Design notes on an antibody Fv against a RelE/ParE family toxin

The target was a bacterial type II toxin-antitoxin system toxin of the RelE/ParE family.

Target sequence: MRVVRYHPEAREEFLRQVAWYAGFSTRLAERYDRAVRKAEVQAAEAPEQWPPYSFRTRRIIDRTFKFSLVYFHNENEIYVVALAPMQRKPAYWKARLSDG

Starting Fv, numbered sequentially along each chain: VH: EVQLQESGPSLVKPSQTLSLTCSVTGDSKSSGLLSWIRKFPGNKLEYMGYIIDETMTFYHPSLKSRISITRDTSKNQYYLQLNSVTTEDTATYYCARGLLEYWGQGTSVTVSS VL: DIVLTQSPATLSVTPGDSVSLSCRASQSVDDFLHWYQQKSHESPRLLIKYASTSLSGIPSRFSGSGSGTDFTLSINSVETEDFGMYFCQQESTQSDTFGGGTKLEIK

The predicted pose of the binder on its target:
């Protein structure tokens, strides 16, 4: 099974969102964490079963917590470039991989 | 602003390995995505593959057995190797950044005896 | 792979004519379709991103339209500097593909 790696800014998105949910309850934060882990496993097991997105990525949408796991893949790893909130403009994360 | 420059041999013999370098200047400290693209005689473009960081590589399936894309982060240089070339690999080779907004000037490679 | 079919292969026009270049995808790419211009001895230049969004500095005579599988690049009143190759490119999959190109040439 593929190894899952995060871009540093995607990891920060995860950590920030966990902290936000924990402000309401520890259980809600744990549910969010499990939803993210589920998306990671789904990508790692069958990366090509999920819809193409932009900039050579694919995405897995979680409608409960309203995020997209946006990732690149190869046979060895999943590279998560964003845990994109549904409210943010499409593709705001592309700057993470561009020099400009 | 980012600038890209390809370099390498202009002539390679069949069955040899083509090795090219893309030097990147003017970029910020971000983890960039770097692509290699080639243009054949007759103006056909082929996307060859990309690298993010040092390990997240993708190669076009038609090239996967022969291609390698690598990076030297300390020099901000990227490398393309294409093994076992034939005359059909004669092309202009480009490196490009991001959403293919920044392209190098290209380097012409001829594969000939 | 998603196949992008551009037509016509060659388009011969007189400066001042208005033209449309077609790109058809073998399956939906939503709006993840881009247009490039490449003049002789130059690198490709991104003109239109996401089907219809012009980049800064691109002349207003260039416009893009379409979604899904059928896309059009329009050039209103072709100028002499517009002659060259035009490529569409999709980014909806890891294996980006380019169309075969349309050569815009003087009649």
């Amino acid at each position: 099974m593929r190894v899952v790696r995060y871009h540093p800014e995607a990891r920060e998105e995860f950590l920030r969102q966990v902290a936000w949910y924990a402000g309401f309850s520890t259980r809600l934060a744990e549910r969010y964490d499990r939803a993210v882990r589920k998306a990671e496993v789904q990508a790692a097991e069958a990366p090509e079963q999920w819809p193409p997105y932009s900039f050579r990525t694919r995405r897995i949408i979680d409608r409960t917590f309203k995020f997209s796991l946006v990732y690149f893949h190869n046979e060895n790893e999943i590279y998560v470039v964003a845990l994109a909130p549904m409210q943010r403009k499409p593709a705001y994360w592309k700057a993470r991989l561009s020099d400009g | 602003e980012v600038q890209l420059q390809e370099s390498g041999p202009s002539l390679v013999k069949p069955s040899q390995t083509l090795s090219l370098t893309c030097s990147v200047t003017g970029d910020s400290k971000s983890s960039g995505l770097l692509s290699w693209i080639r243009k054949f005689p007759g103006n056909k473009l082929e996307y060859m593959g990309y690298i993010i960081d040092e390990t997240m590589t993708f190669y076009h399936p038609s090239l996967k057995s022969r291609i390698s894309i690598t990076r030297d982060t300390s020099k901000n240089q990227y490398y393309l190797q294409l093994n076992s070339v034939t005359t059909e690999d004669t092309a202009t080779y480009y490196c490009a950044r991001g959403l293919l907004e920044y392209w190098g000037q290209g380097t012409s490679v001829t594969v000939s005896s | 792979d998603i196949v992008l079919t551009q037509s016509p292969a060659t388009l011969s026009v007189t400066p001042g004519d208005s033209v449309s270049l077609s790109c058809r995808a073998s399956q939906s790419v939503d709006d993840f379709l881009h247009w490039y211009q490449q003049k002789s001895h130059e690198s490709p230049r991104l003109l239109i991103k996401y089907a219809s969004t012009s980049l800064s500095g691109i002349p207003s005579r260039f416009s893009g339209s379409g979604s899904g599988t059928d896309f059009t690049l329009s050039i209103n009143s072709v100028e002499t500097e517009d002659f060259g190759m035009y490529f569409c490119q999709q980014e909806s999959t890891q294996s980006d593909t380019f169309g075969g190109g349309t050569k815009l040439e003087i009649k």

All structures and binding outcomes here were computed, and none was tested by experiment.

Candidate 1. VH p.Asp53Phe with VH p.Leu99Asn increased predicted affinity, and this design became the current lead. In CDR-H2, VH Asp53 had formed a salt bridge with target Arg5. The phenylalanine instead packed against target His7, Phe72, Tyr79 and Leu97, a largely aromatic patch suited to a ring. In CDR-H3, VH Asn99 kept the contact with target Phe55 and added a hydrogen bond to Arg56. The pose shifted, and neither swap could be credited alone.

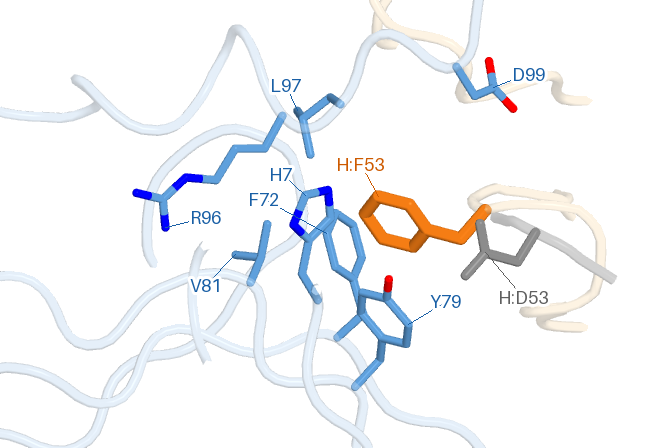
VH p.Asp53Phe near target His7, Phe72, Tyr79 and Leu97, with the old side chain gray, the new one orange and target residues blue. In every panel, a dashed line is a polar contact in that particular model; a bond that most other predictions lack is treated as absent in the text.

Candidate 2. VH p.Leu33Arg with VL p.Glu91Gln was computed to be strongly unfavorable. Both original residues, in CDR-H1 and CDR-L3 respectively, had rested against target Arg56. The swaps put a positive charge beside that arginine and removed a negative one, probably a poor electrostatic match, and the pose moved.

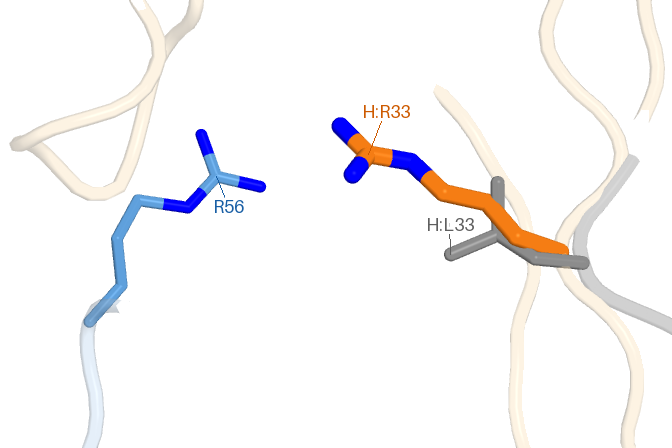
VH p.Leu33Arg beside target Arg56, with the old binder laid onto the new pose.

Candidate 3. With VL p.Ser92Thr and VL p.Asp96Asn, both in CDR-L3, predicted affinity fell sharply. VL Thr92 kept a backbone hydrogen bond to target Arg58 and added packing on Pro52. VL Asn96 offered only a hydrogen bond to target Arg56 where the aspartate had made a salt bridge, making the lost charge the likelier cause.

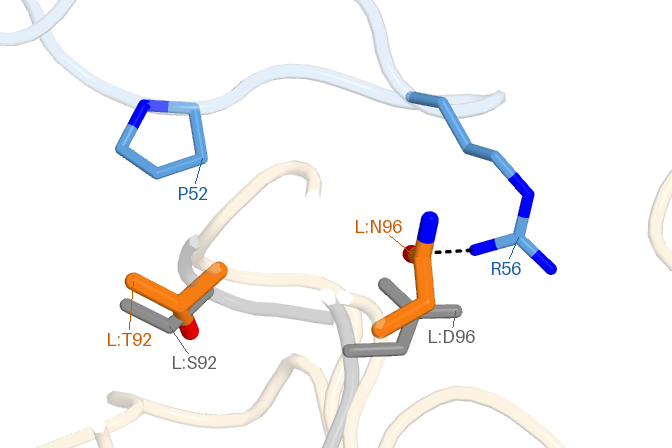
VL p.Ser92Thr and VL p.Asp96Asn with target Pro52 and Arg56.

Candidate 4. Combining VH p.Phe53Tyr, VL p.Phe32Ala, VL p.Tyr50Asn and VL p.Glu91Asp caused a large decrease in predicted affinity. In a shifted pose, VH Tyr53 touched target Pro8 and Tyr79 but lost His7, Phe72 and Leu97, perhaps because its hydroxyl fitted poorly. VL Ala32 gave up CDR-L1's packing on target Pro52 and Tyr53. VL Asn50 only grazed the target, while VL Asp91 stayed against target Arg56.

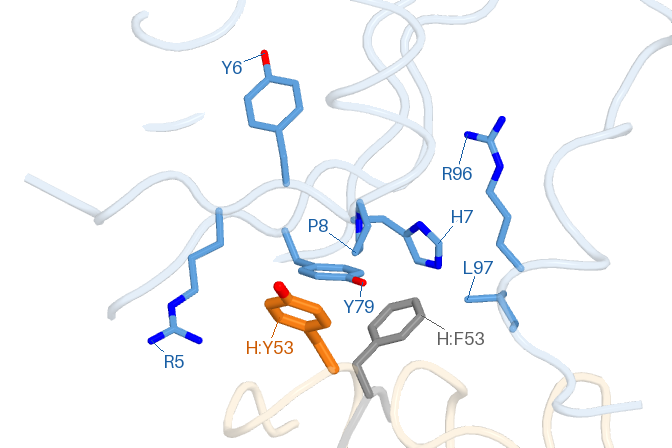
VH p.Phe53Tyr near target His7, Pro8, Tyr79 and Leu97.

Candidate 5. VH p.Leu33Phe and VH p.Phe58Asn left predicted affinity about unchanged, so the current lead stood. VH Phe33 reached target Phe72 as well as Arg56, but VH Ile52 lost its own contact with that ring, possibly an even trade. VH position 58 made little contact in either form.

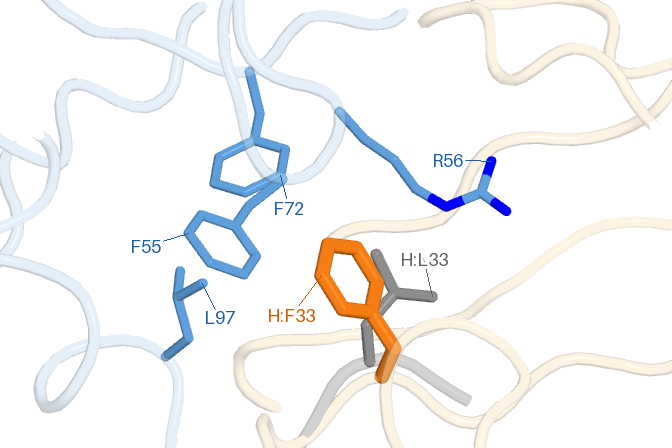
VH p.Leu33Phe with target Phe55, Arg56, Phe72 and Leu97.

Candidate 6. The set VH p.Ser28Ala, VH p.Gly32Tyr, VH p.Ile52Phe and VL p.Asp96Ser was computed to be highly unfavorable. The complex could not be modelled reliably, so the new contacts were unknown. Bulky rings may have crowded target Leu97, which had hydrogen-bonded to the VH Gly32 backbone and touched VH Ile52. The swaps also removed the VL Asp96 charge that had paired with target Arg56.

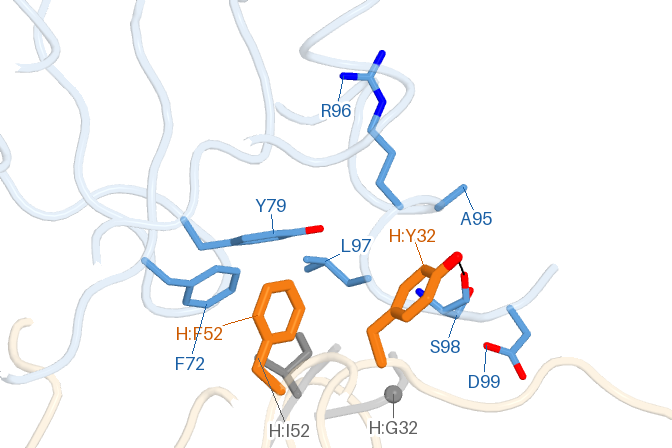
VH p.Gly32Tyr and VH p.Ile52Phe near target Phe72, Tyr79 and Leu97.

Candidate 7. VH p.Thr55Ser with VL p.Tyr50Phe was computed to be roughly neutral and was not kept. VH position 55 only brushed target Arg5 and Glu77, before and after. In CDR-L2, VL Tyr50 had lightly touched target Ser54 and Phe55, so the phenylalanine's lack of steady contact seemed to cost little.

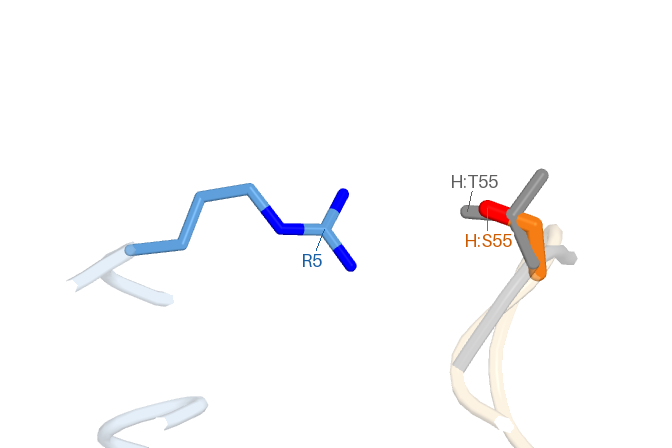
VH p.Thr55Ser beside target Arg5.

Candidate 8. VH p.Ser31Thr, VH p.Leu33Phe, VH p.Met56Phe and VL p.Gln94Asn together raised predicted affinity and entered the current lead. VH Thr31 added target Lys94 to its Phe55 and Leu97 contacts, and VH Phe33 again spanned target Arg56 and Phe72. VH Phe56 covered the same target strand residues as methionine had (Phe72, His73, Asn74, Glu77 and Tyr79), perhaps more snugly with its rigid ring. The gain came although VL Asn94 lost the hydrogen bonds to target His73.

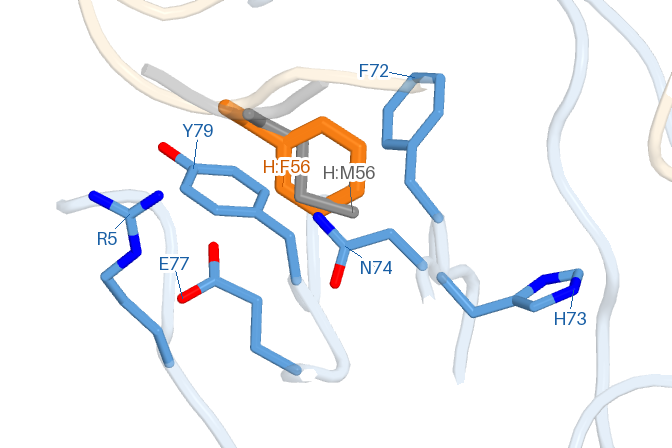
VH p.Met56Phe with target Phe72, His73, Asn74, Glu77 and Tyr79.

Candidate 9. After VH p.Thr57Arg and VL p.Phe32Tyr, predicted affinity held about level, and both swaps were set aside. VH position 57 bonded to target Asn74 through its backbone, which the arginine preserved. VL Tyr32 added hydrogen bonds to the backbone of target Pro52 and Tyr53, with no evident net benefit.

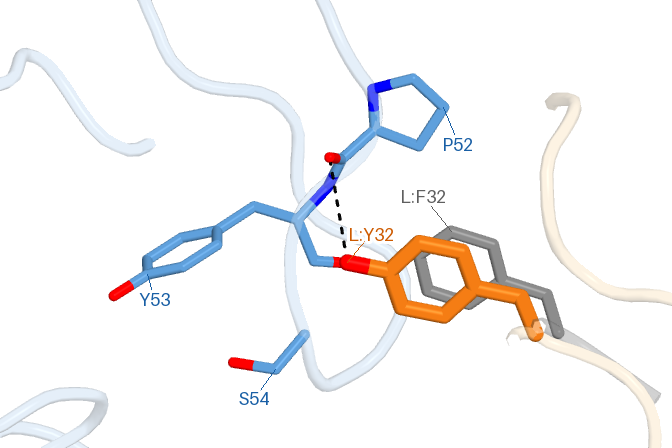
VL p.Phe32Tyr near target Pro52, Tyr53 and Ser54.

Candidate 10. VH p.Asn99Pro with VL p.Glu91Lys decreased predicted affinity. Proline could not replace the hydrogen bond from VH Asn99 to target Arg56, and VL Lys91 brought a like charge close to the same arginine. Either change could have contributed.

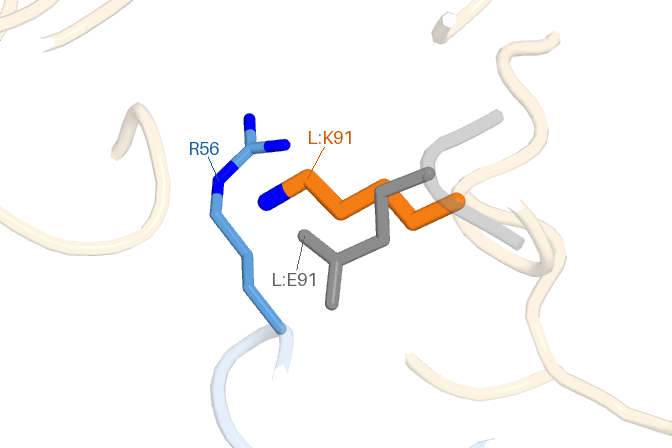
VL p.Glu91Lys beside target Arg56.

Candidate 11. Pairing VH p.Phe56Lys with VL p.Ser92Tyr was computed to be very unfavorable. VH Lys56 gained a salt bridge to target Glu77 but lost Phe72, His73 and Asn74. VL Tyr92 made firmer contact with target Pro52 and Arg58. Broad packing at VH position 56 appeared to be worth more than one ion pair.

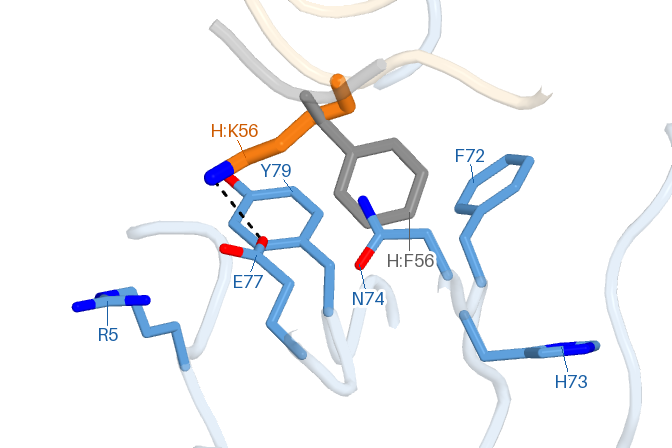
VH p.Phe56Lys with target Phe72, His73, Asn74, Glu77 and Tyr79.

Candidate 12. VL p.Tyr50Phe with VL p.Ser95Ala was computed to be favorable, and both swaps joined the current lead. Neither new side chain touched the target steadily, and the hydrogen bond that VL Tyr50 had by then formed to the target Phe55 backbone disappeared. The contacts did not explain the gain.

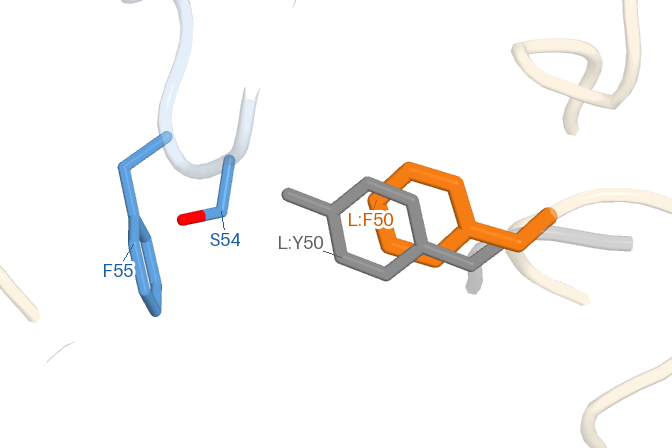
VL p.Tyr50Phe near target Ser54 and Phe55.

Candidate 13. On introducing VH p.Phe33Tyr and VL p.Glu91Asp, predicted affinity dropped steeply. VH Tyr33 retained the packing on target Arg56 and Phe72 and added a hydrogen bond to the Phe55 backbone. The shorter VL Asp91, however, scarcely reached target Arg56, with which glutamate had formed a salt bridge. Reach seemed to matter as well as charge.

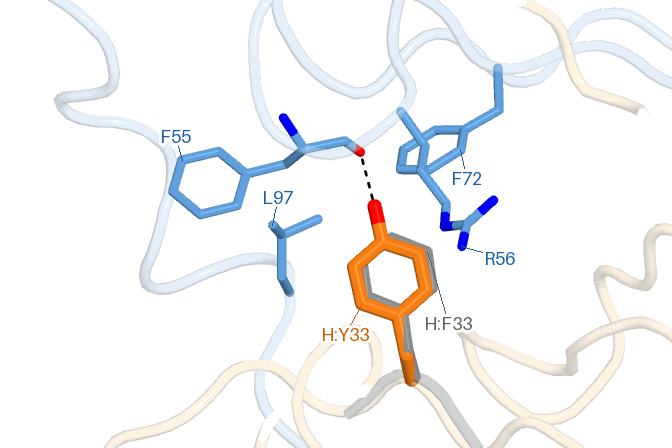
VH p.Phe33Tyr with target Phe55, Arg56, Phe72 and Leu97.

Candidate 14. VH p.Phe33Leu, VH p.Thr57Val, VH p.Asn99Arg and VL p.Asn94Asp greatly decreased predicted affinity. In a displaced pose, VH Leu33 lost target Arg56 and Phe72, and VH Val57 lost the backbone bond to target Asn74. VH Arg99 left target Arg56 for Phe55, Lys94 and Ser98. A new backbone bond from VL Asp94 to target Arg56 apparently did not compensate.

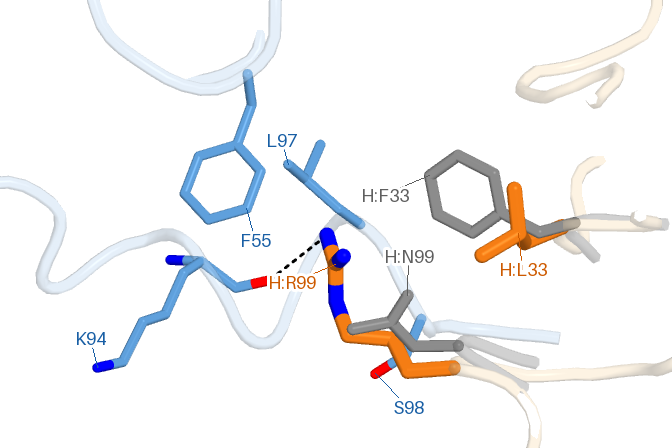
VH p.Asn99Arg and VH p.Phe33Leu near target Phe55, Lys94, Leu97 and Ser98, with the old binder laid onto the new pose.

Candidate 15. The combination of VH p.Ser28Ala, VH p.Phe53Ala, VL p.Phe32Pro and VL p.Ser92Arg was computed to be markedly unfavorable. VH Ala53 was probably too small for the patch around target His7, Phe72 and Tyr79, and lost all three. The pose shifted, and the salt bridge between VH Arg97 and target Asp99 broke. VL Pro32 still touched target Pro52, VL Arg92 made a backbone bond to target Arg58, and VH position 28 remained out of contact.

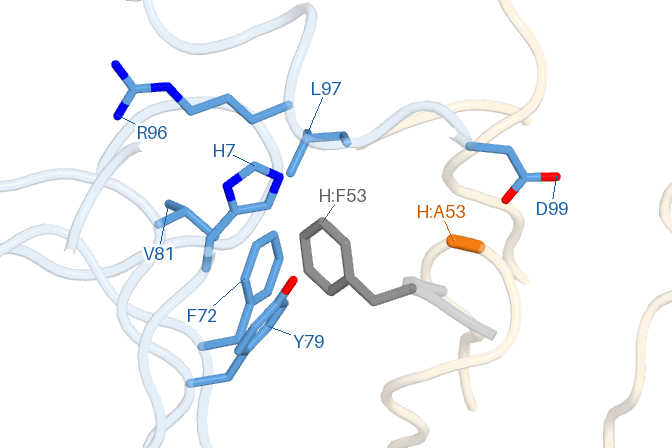
VH p.Phe53Ala near target His7, Phe72, Tyr79 and Leu97.

Candidate 16. VH p.Thr31Trp and VL p.Phe32Leu lowered predicted affinity. VH Trp31 touched target Lys94 in addition to Phe55 and Leu97, and VL Leu32 kept target Pro52. Elsewhere, VH Tyr50 lost target Arg56 and VH Phe56 lost target Glu77, so the bulky indole may have disturbed the wider fit.

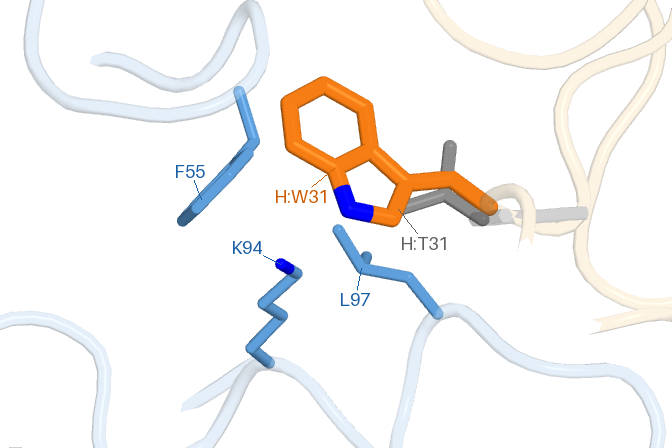
VH p.Thr31Trp with target Phe55, Lys94 and Leu97.

Candidate 17. With VH p.Gly32Asp, VH p.Phe56Leu, VH p.Asn99Ile and VL p.Asn94Ser, predicted affinity decreased substantially. VH Leu56 no longer covered target His73 and Asn74, and VH Ile99 traded the hydrogen bond to target Arg56 for packing on Phe55. VH Asp32 kept its backbone bond to target Leu97, but the salt bridge from VH Arg71 to target Asp99 was lost. VL Ser94 remained peripheral.

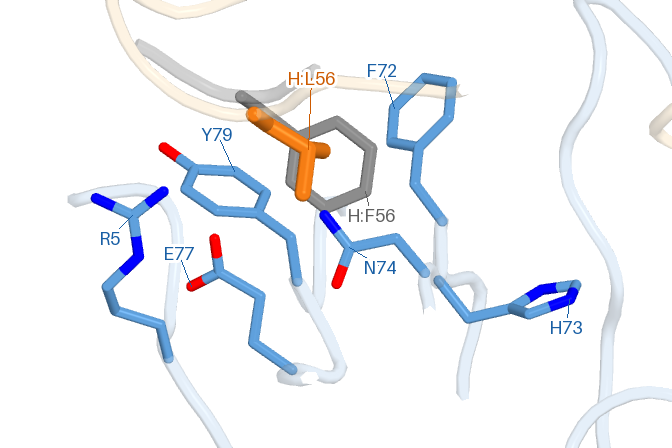
VH p.Phe56Leu with target Phe72, His73, Asn74, Glu77 and Tyr79.

Candidate 18. VH p.Tyr50Leu with VH p.Arg97Gln was computed to be strongly unfavorable. No dependable binding arrangement emerged. The swaps removed a ring that had packed against target Arg56 and a charge that had paired with target Asp99, and either loss might have been responsible.

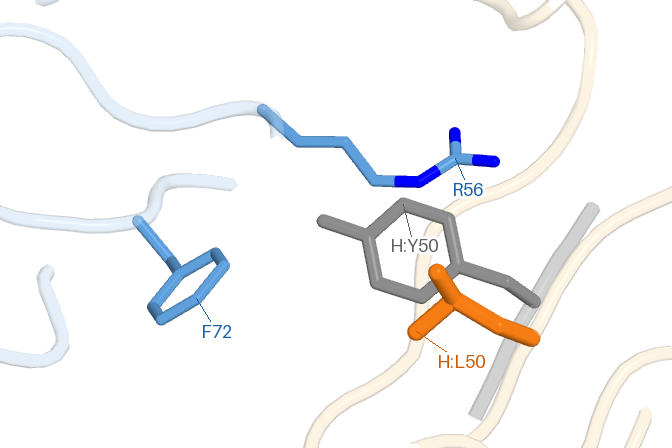
VH p.Tyr50Leu near target Arg56 and Phe72.

Candidate 12 was the best design overall, with a confidently modelled interface and much higher predicted affinity than the starting Fv. It carried the swaps from candidates 1, 8 and 12.

Final Fv: VH: EVQLQESGPSLVKPSQTLSLTCSVTGDSKSTGFLSWIRKFPGNKLEYMGYIIFETFTFYHPSLKSRISITRDTSKNQYYLQLNSVTTEDTATYYCARGNLEYWGQGTSVTVSS VL: DIVLTQSPATLSVTPGDSVSLSCRASQSVDDFLHWYQQKSHESPRLLIKFASTSLSGIPSRFSGSGSGTDFTLSINSVETEDFGMYFCQQESTNADTFGGGTKLEIK

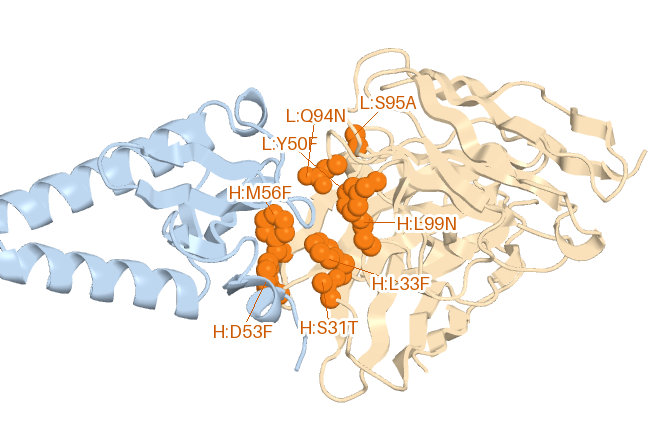
The final complex, with the target pale blue, the binder pale orange and side chains that differ from the start as orange spheres.

Because every candidate combined swaps, preferences at single positions remain inferences. The predictions favor surrounding target Arg56 with two acids (VL Glu91 and Asp96), a hydrogen-bonding amide (VH Asn99) and aromatic rings (VH Phe33 and Tyr50). They also favor phenylalanine at VH positions 53 and 56, covering the target surface around Phe72 and Tyr79. At the target's C-terminal end, they favor compact VH Thr31 and Gly32 against target Leu97, with VH Arg71 and Arg97 pairing with target Asp99. They argue against placing positive charge near target Arg56, neutralizing its acidic partners, shortening VL Glu91, adding bulk at VH positions 31 and 32, or giving VH positions 53 and 56 smaller or more polar side chains.